Designing a nanobody against peroxiredoxin-1

The nanobody covers a surface of peroxiredoxin-1 where helices lie beside beta strands, presenting a mix of aromatic, aliphatic, polar and charged side chains.

Target sequence: MSSGNAKIGHPAPNFKATAVMPDGQFKDISLSDYKGKYVVFFFYPLDFTFVCPTEIIAFSDRAEEFKKINCQVIGASVDSHFCHLAWINTPKKQGGLGPMNIPLVSDPKRTIAQDYGVLKADEGISFRGLFIIDDKGILRQITVNDLPVGRSVDETGSDTIKPDVQKSKEYFSKQK

Starting nanobody: EVQLVESGGGLVQAGGSLRLSCVASGINVGNALMAWYRQPPGNERDWVATILFDKIAYADSVKGRFTVSRDNAKNTLYLQMNSLEPEDTATYYCWDFANNIWGQGTLVTVSS

A model of the two together, with the target as the first chain:
């Protein structure tokens, strides 16, 4: 049952979605494809946001360490897989991700974010959330984090999500 | 708020042993993805070991000499270092993956 909630000690919600894979190819993947491995599944609000690239790049750079403990890291946002690929193909110095060693899942229908309880429904984006799922598909940890820039900047589009490769950090790092 | 505080570093002779501690607050070490890194003087941080539940992996350079463990009651991650060599001299850091938080580090000096 896709209950629409992720609860520690219970099966993590399954999904099937298109991802951009480390080789740059599009592939439909499901959470259940990763049974037998630990999975770190994390959500970020939007592609081309200045704040998100640093953490996503850090996760990607450590993929080999995670492989040694049989752990797959997977990222997701509401943007299309075409947007993910464009972000990957954008140099880091220009606000891009550069090449990734982890899959990036596309959630344009917001159903994955809703199932994991991280969808901000009135804005159509996800909060930053991180989920550790064990090798039997059981959710073991949930972490919700503020963006690294904090809450010191104003939002740039309060009820509208606008990609901004140079100015995205103000929207998601605002503190209240 | 997540904080990690390392301790247990010091001066030790080659062949000796030390146990480092990383006391955590704001996370539960029993179910966190955590790691030990080290930074030799004048060099970049190197990965030492990673732990997630019952899965532990080590860098090749420390396998068989270093052991990671946890005490969930004290919310503490440990690094037992045996058969220390001068190249193990470094500042040792613990790290929490989910929050991307580092401790302040503890210095280990191995004299020949």
């Amino acid at each position: 049952m896709s209950s629409g909630n992720a609860k520690i000690g219970h099966p993590a919600p399954n999904f099937k979605a298109t991802a951009v894979m480390p080789d740059g190819q599009f592939k439909d993947i499901s959470l259940s494809d990763y049974k037998g491995k630990y999975v770190v599944f994390f959500f970020y609000p939007l592609d081309f946001t200045f704040v998100c690239p640093t953490e996503i790049i850090a996760f990607s750079d450590r993929a080999e360490e995670f492989k040694k403990i049989n752990c797959q890291v997977i990222g997701a946002s509401v943007d299309s897989h075409f947007c993910h690929l464009a972000w990957i193909n954008t140099p880091k110095k220009q606000g891009g991700l550069g090449p990734m060693n982890i899959p990036l899942v596309s959630d344009p229908k917001r159903t994955i974010a809703q199932d994991y309880g991280v969808l901000k429904a009135d804005e159509g984006i996800s909060f930053r959330g991180l989920f550790i799922i064990d090798d039997k598909g059981i959710l073991r940890q949930i972490t919700v984090n503020d963006l690294p820039v904090g809450r010191s900047v104003d939002e740039t589009g309060s009820d509208t999500i606008k990609p901004d490769v140079q100015k995205s950090k103000e929207y998601f790092s605002k503190q209240k | 708020e997540v904080q990690l505080v390392e301790s247990g570093g010091g001066l030790v002779q080659a062949g000796g042993s030390l146990r480092l501690s990383c006391v955590a607050s704001g996370i539960n070490v029993g179910n966190a993805l955590m790691a030990w890194y080290r930074q030799p003087p004048g060099n970049e941080r190197d990965w030492v070991a990673t732990i997630l539940f019952d899965k532990i992996a080590y860098a090749d350079s420390v396998k068989g000499r270093f052991t990671v463990s946890r005490d969930n009651a004290k919310n503490t991650l440990y690094l037992q270092m045996n058969s220390l060599e001068p190249e193990d001299t470094a500042t040792y850091y613990c790290w929490d993956f989910a929050n991307n938080i580092w401790g302040q580090g503890t210095l280990v000096t191995v004299s020949s």

All structures and outcomes here are computed, and none has been confirmed by experiment. Residues are numbered sequentially along each chain, without an antibody numbering scheme. Each candidate mutates the incumbent, the best binder so far, and the target never changes.

Candidate 1. Problem: Binder Leu33 in CDR1 rests against target Phe66, and Thr50 in CDR2 against target Ile69. What happens with L33F and T50W? Solution: The candidate scores far below the starting design, which remains the incumbent. No reliable pose emerges. Tryptophan may be too bulky for position 50, alone or together with the new phenylalanine.

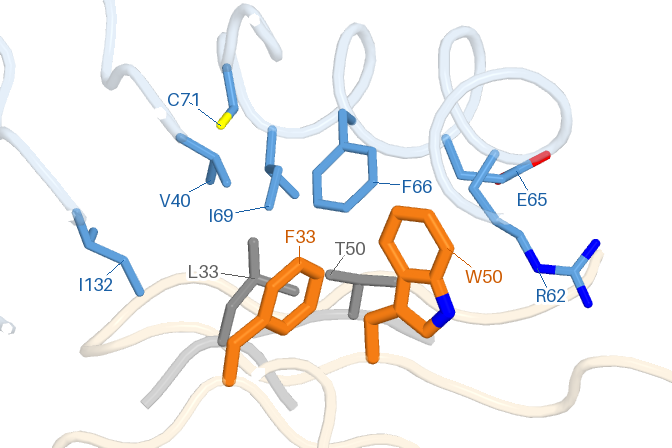
L33F and T50W near target Phe66 and Ile69, with old side chains gray, new ones orange and target residues blue. Only one of the repeated predictions is pictured each time, with dashes for its possible hydrogen bonds; the discussion ignores those that don't recur across predictions.

Candidate 2. Problem: In the binder's CDR3, Phe97 contacts target Val40, Phe59, Phe66 and Leu130, while Ala98 meets target Leu130 and Thr143. How do F97L and A98S fare? Solution: The pair ranks higher and becomes the incumbent. Leu97 keeps only Phe66, but Ser98 hydrogen-bonds to target Gln141 and, through its own backbone, to target Arg128. Binder Asp60 gains a salt bridge with target Lys68, while binder Trp102 leaves target Arg62. The new polar contacts may outweigh the lost packing.

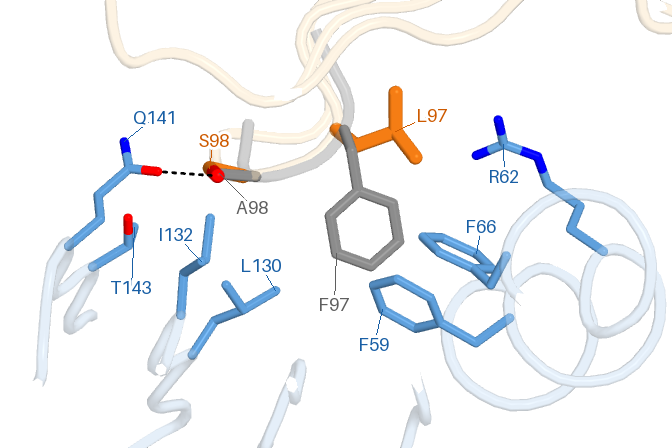
F97L and A98S with target Phe59, Phe66, Leu130 and Gln141.

Candidate 3. Problem: Binder Asn31 grazes target Gln141, Thr50 brushes target Glu65 and Ile69, and Ala57 lies against target Lys68. What follows from N31Y, T50Y and A57W? Solution: This candidate underperforms heavily in silico and is dropped. It cannot be placed with confidence. As in candidate 1, a large aromatic at position 50 may crowd the target helix, though either of the other mutations could contribute.

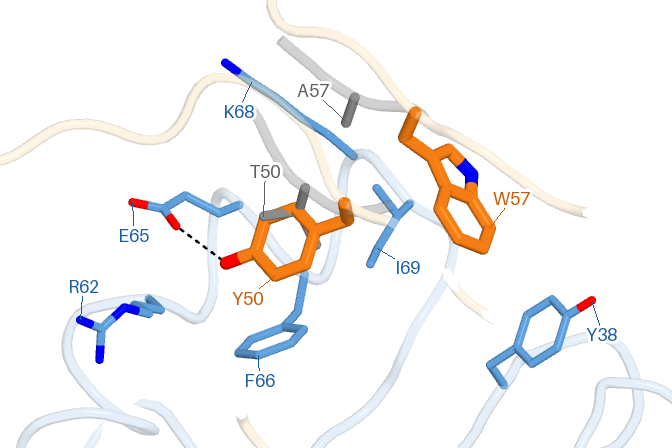
A57W and T50Y with target Glu65, Lys68 and Ile69.

Candidate 4. Problem: Binder Asn31 only skims target Gln141, whereas Lys55 lies along target Tyr38 and Ile69. What do N31T and K55R do? Solution: The score is about level with the incumbent's, so neither is kept. Thr31 remains peripheral. Arg55 preserves the packing and adds a hydrogen bond to the target's Ile69 backbone and a salt bridge with target Asp135. These bonds may do little more than repay the cost of shedding water.

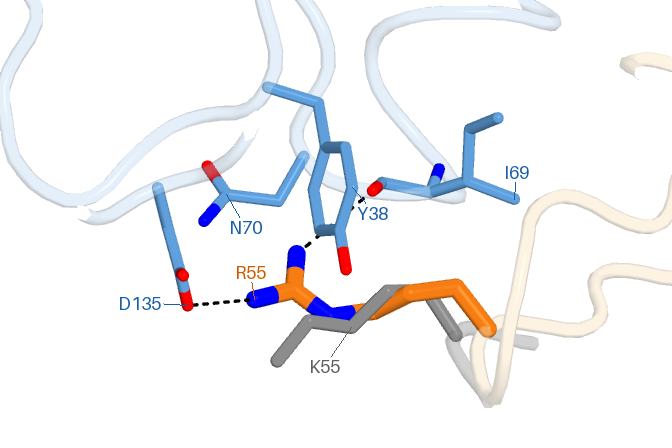
K55R with target Tyr38, Ile69, Asn70 and Asp135.

Candidate 5. Problem: Binder Ile56 lightly contacts target Ile69, and Ser98 hydrogen-bonds to target Arg128 and Gln141. Where do I56F and S98T place the design? Solution: It ranks lower, and the incumbent stays. Phe56 makes no more contact than isoleucine, while Thr98 leans on target Thr143 and loses both hydrogen bonds. Threonine's extra methyl group may disturb the geometry that serine allows.

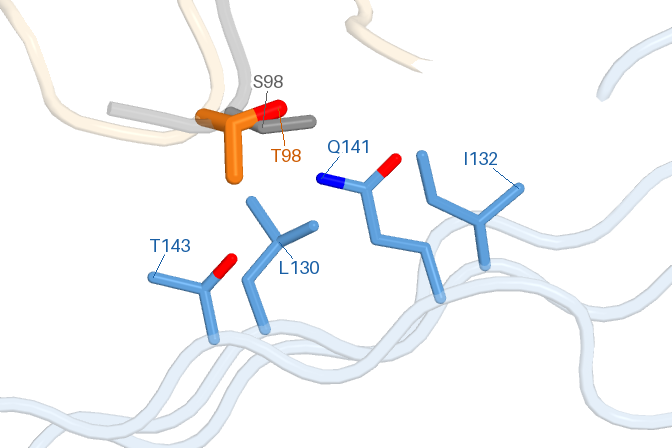
S98T with target Leu130, Gln141 and Thr143.

Candidate 6. Problem: In the binder's CDR2, Leu52 nestles among target Tyr38, Ile69 and Ile132, and Phe53 covers target Tyr38 and Arg140. What is the effect of L52Q and F53V? Solution: The pair scores far below the incumbent and is discarded. With no dependable pose, the cause is uncertain, but a polar amide at position 52 probably suits these largely nonpolar neighbors poorly.

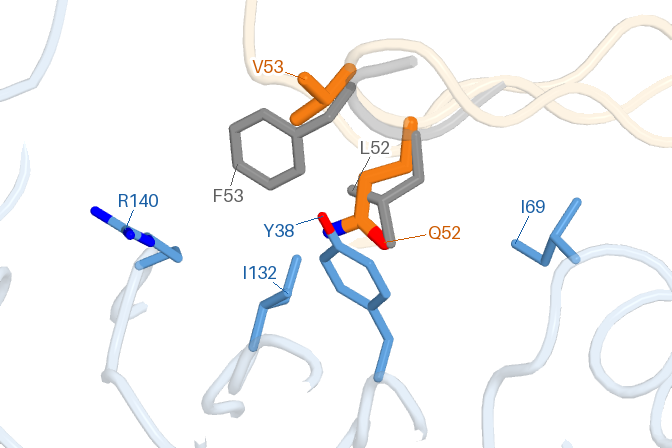
L52Q and F53V laid onto the earlier pose, with target Tyr38, Ile69, Ile132 and Arg140.

Candidate 7. Problem: Binder Leu33 now touches target Phe66 and Ile132, and Lys55 still meets target Tyr38 and Ile69. How does L33F combine with K55R? Solution: The combination outperforms the incumbent in silico and replaces it. Phe33 additionally reaches target Val40 and Ile69, and binder Leu97 gains target Val40, Phe59 and Leu130. Arg55 keeps its packing, pairs with target Asp135 and hydrogen-bonds to the target backbone at Ile69 and Asn70. Since K55R makes little difference alongside N31T, fuller hydrophobic packing is the likelier explanation, although L33F is not tested alone.

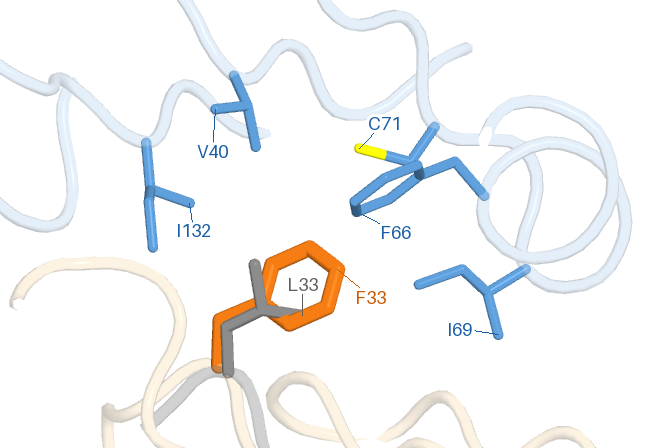
L33F with target Val40, Phe66, Ile69 and Ile132.

Candidate 8. Problem: Binder Leu52 contacts target Tyr38 and Ile69, while Leu97 sits among target Val40, Phe59, Phe66 and Leu130. What comes of L52N and L97V? Solution: The design ranks much lower and is set aside. The pose shifts, with Asn52 hydrogen-bonding to Tyr38 and Val97 touching Phe66 and Ile69. Binder Phe33 trades target Val40 and Phe66 for Tyr38. The new hydrogen bond may be poor compensation for shrinking two nonpolar side chains.

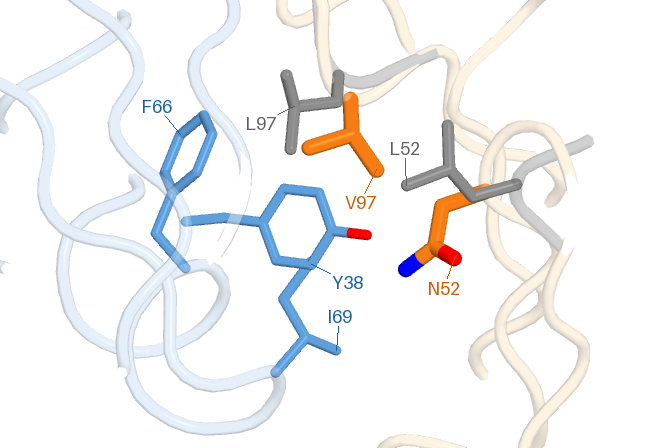
L97V and L52N with target Tyr38, Phe66 and Ile69, the old binder laid onto the new pose.

Candidate 9. Problem: Binder Phe33 fits against target Val40, Phe66, Ile69 and Ile132, and Leu52 against target Tyr38 and Ile69. How do F33I and L52H compare? Solution: They score far below the incumbent, which stands. The prediction settles on no trustworthy arrangement. Losing the ring at 33 may leave a gap, and this is another poor result with a more polar residue at 52.

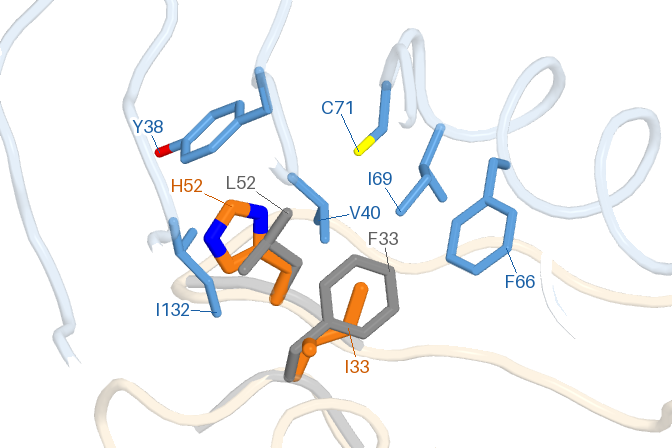
F33I and L52H laid onto the earlier pose, with target Tyr38, Val40, Phe66 and Ile69.

Candidate 10. Problem: Binder Ser98 bonds to target Arg128 and Gln141, while Asn99 just reaches target Arg128 and Thr143. What results from S98A and N99S? Solution: The candidate underperforms in silico and is not retained. Ala98 only grazes Gln141 and Thr143, and Ser99 has no consistent partner. Together with candidate 5, this suggests that the hydrogen bonds of Ser98 matter.

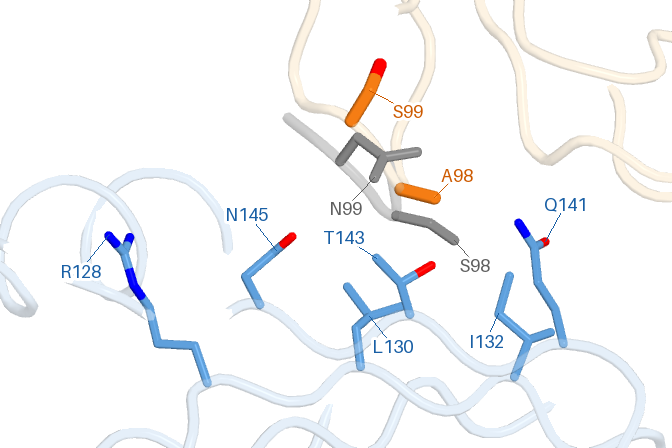
S98A and N99S with target Arg128, Gln141 and Thr143.

Candidate 11. Problem: Binder Phe53 rests on target Tyr38 and Arg140, and Ser98 holds target Arg128 and Gln141. What happens with F53L and S98M? Solution: The pair ranks far lower, leaving the incumbent in place. Leu53 keeps the same partners, but the pose shifts and Met98 enters the target patch of Val40, Phe59, Phe66, Leu130 and Ile132. Binder Phe33 loses Val40 and Ile132. Methionine seems to compete for an occupied patch while giving up serine's hydrogen bonds.

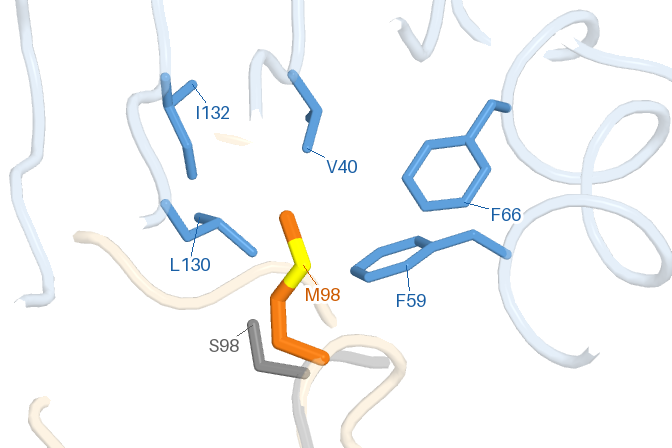
S98M with target Val40, Phe59, Phe66, Leu130 and Ile132, the old binder laid onto the new pose.

Candidate 12. Problem: Binder Phe53 meets target Tyr38 and Arg140, and Leu97 meets target Val40, Phe59, Phe66 and Leu130. How do F53E and L97M perform? Solution: They underperform by a wide margin in silico and are dropped. No pose is reliable enough to show whether glutamate pairs with Arg140. The longer methionine may fit poorly, or a charge beside Tyr38 may be costly.

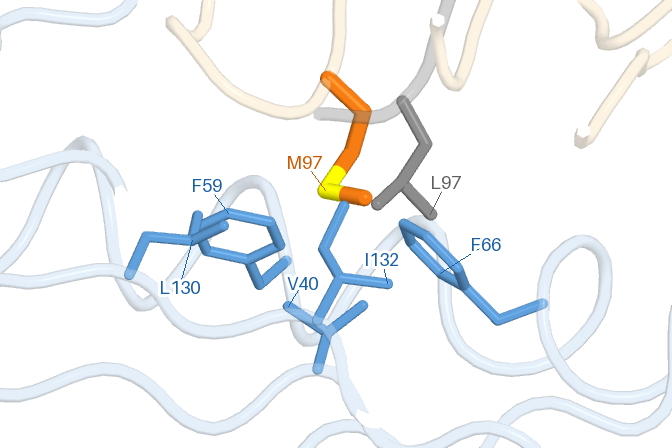
L97M with target Val40, Phe59, Phe66 and Leu130.

Candidate 13. Problem: Binder Phe33 is surrounded by target Val40, Phe66, Ile69 and Ile132, while Asn99 skims target Arg128 and Thr143. What do F33W and N99S bring? Solution: The score falls far below the incumbent's, and neither is adopted. The binder's placement is uncertain. Because Asn99 makes so little contact, an oversized ring at 33 is the more plausible cause.

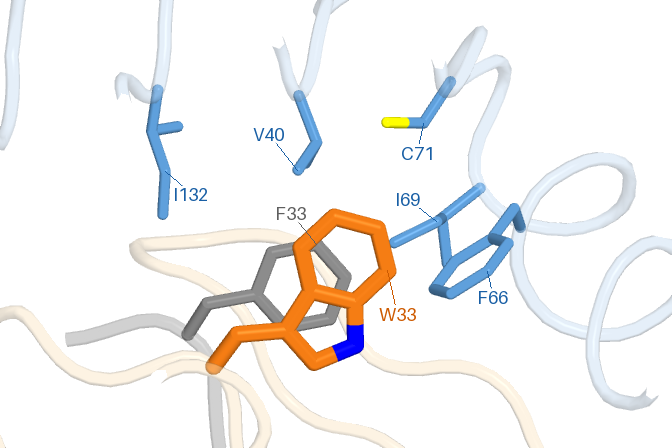
F33W with target Val40, Phe66, Ile69 and Ile132.

Candidate 14. Problem: Binder Phe53 contacts target Tyr38 and Arg140, Tyr58 brushes target Lys68, and Asn100 rests on target Glu55. Where do F53Y, Y58W and N100K lead? Solution: The candidate ranks lower, so the incumbent continues. Tyr53 and Trp58 find no new partners. Lys100 forms a salt bridge with Glu55 but also approaches the positive target Arg128, which loses its hydrogen bond to binder Ser98. Repulsion and the lost bond may outweigh the salt bridge.

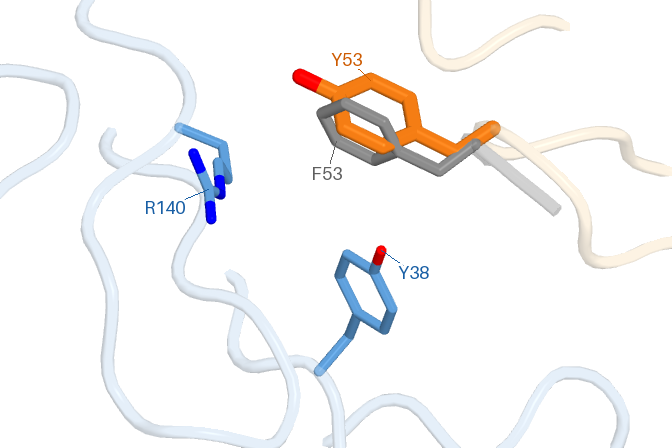
F53Y with target Tyr38 and Arg140.

Candidate 15. Problem: Binder Asn31 grazes target Gln141, Phe53 covers target Tyr38 and Arg140, and Ala57 touches target Lys68 and Ile69. What is the effect of N31T, F53G and A57D? Solution: The design scores above the incumbent, and all three are kept. Thr31 still grazes Gln141, Gly53 has no stable contact, and Asp57 only brushes Tyr38. The pose shifts: binder Phe33 moves from target Val40 and Phe66 to Tyr38, and binder Tyr37 exchanges its hydrogen bond to target Arg62 for one to the target's Glu65 backbone. Glycine may let CDR2 settle differently, but candidate 8 shows similar shifts and ranks much lower, so the contacts do not explain the gain.

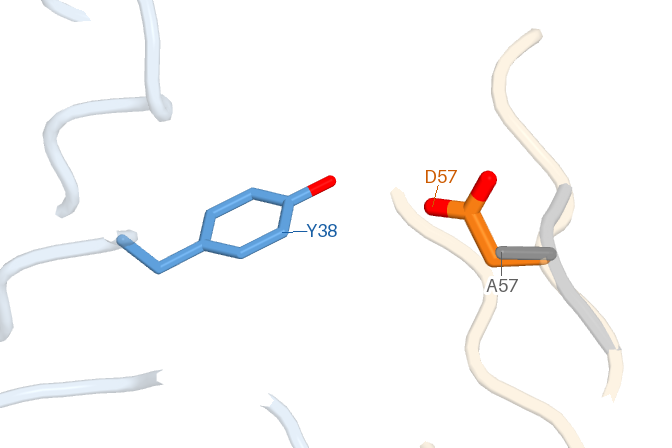
A57D with target Tyr38, the old binder laid onto the new pose.

Candidate 15 is the best design overall and ranks far higher than the start, with a confidently predicted interface. It carries N31T, L33F, F53G, K55R, A57D, F97L and A98S.

Final nanobody: EVQLVESGGGLVQAGGSLRLSCVASGINVGTAFMAWYRQPPGNERDWVATILGDRIDYADSVKGRFTVSRDNAKNTLYLQMNSLEPEDTATYYCWDLSNNIWGQGTLVTVSS

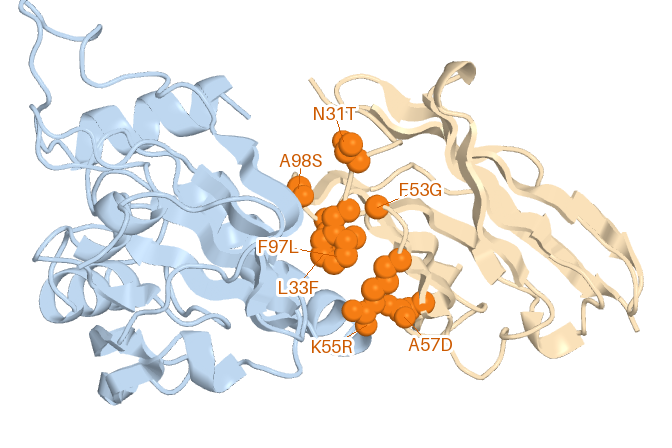
The final complex, with the target pale blue, the binder pale orange and side chains that differ from the start as orange spheres.

Against this target, the predictions favor a hydrophobic center of closely matched size: phenylalanine at binder position 33 and leucines at 52 and 97. In the final pose, Phe33 contacts target Tyr38 and Ile132, Leu52 contacts target Tyr38 and Arg140, and Leu97 contacts target Phe66 and Ile69. The binder's unmutated aromatics Tyr37, Trp47, Trp95 and Trp102 cover the target's helical face from Arg62 to Ile69.

Around that center, the favored design places polar groups. Binder Ser98 hydrogen-bonds to target Gln141, Arg55 engages target Tyr38 and Asp135, and the binder's framework Glu44 and Asp46 form salt bridges with target Lys68. Position 53 needs no aromatic ring, at least alongside binder Thr31 and Asp57.

The predictions disfavor polar replacements at 52, large aromatics at 50, isoleucine or tryptophan at 33, valine or methionine at 97, replacing serine at 98, and a positive charge near target Arg128. Because the mutations always come in groups, each of these preferences is an inference.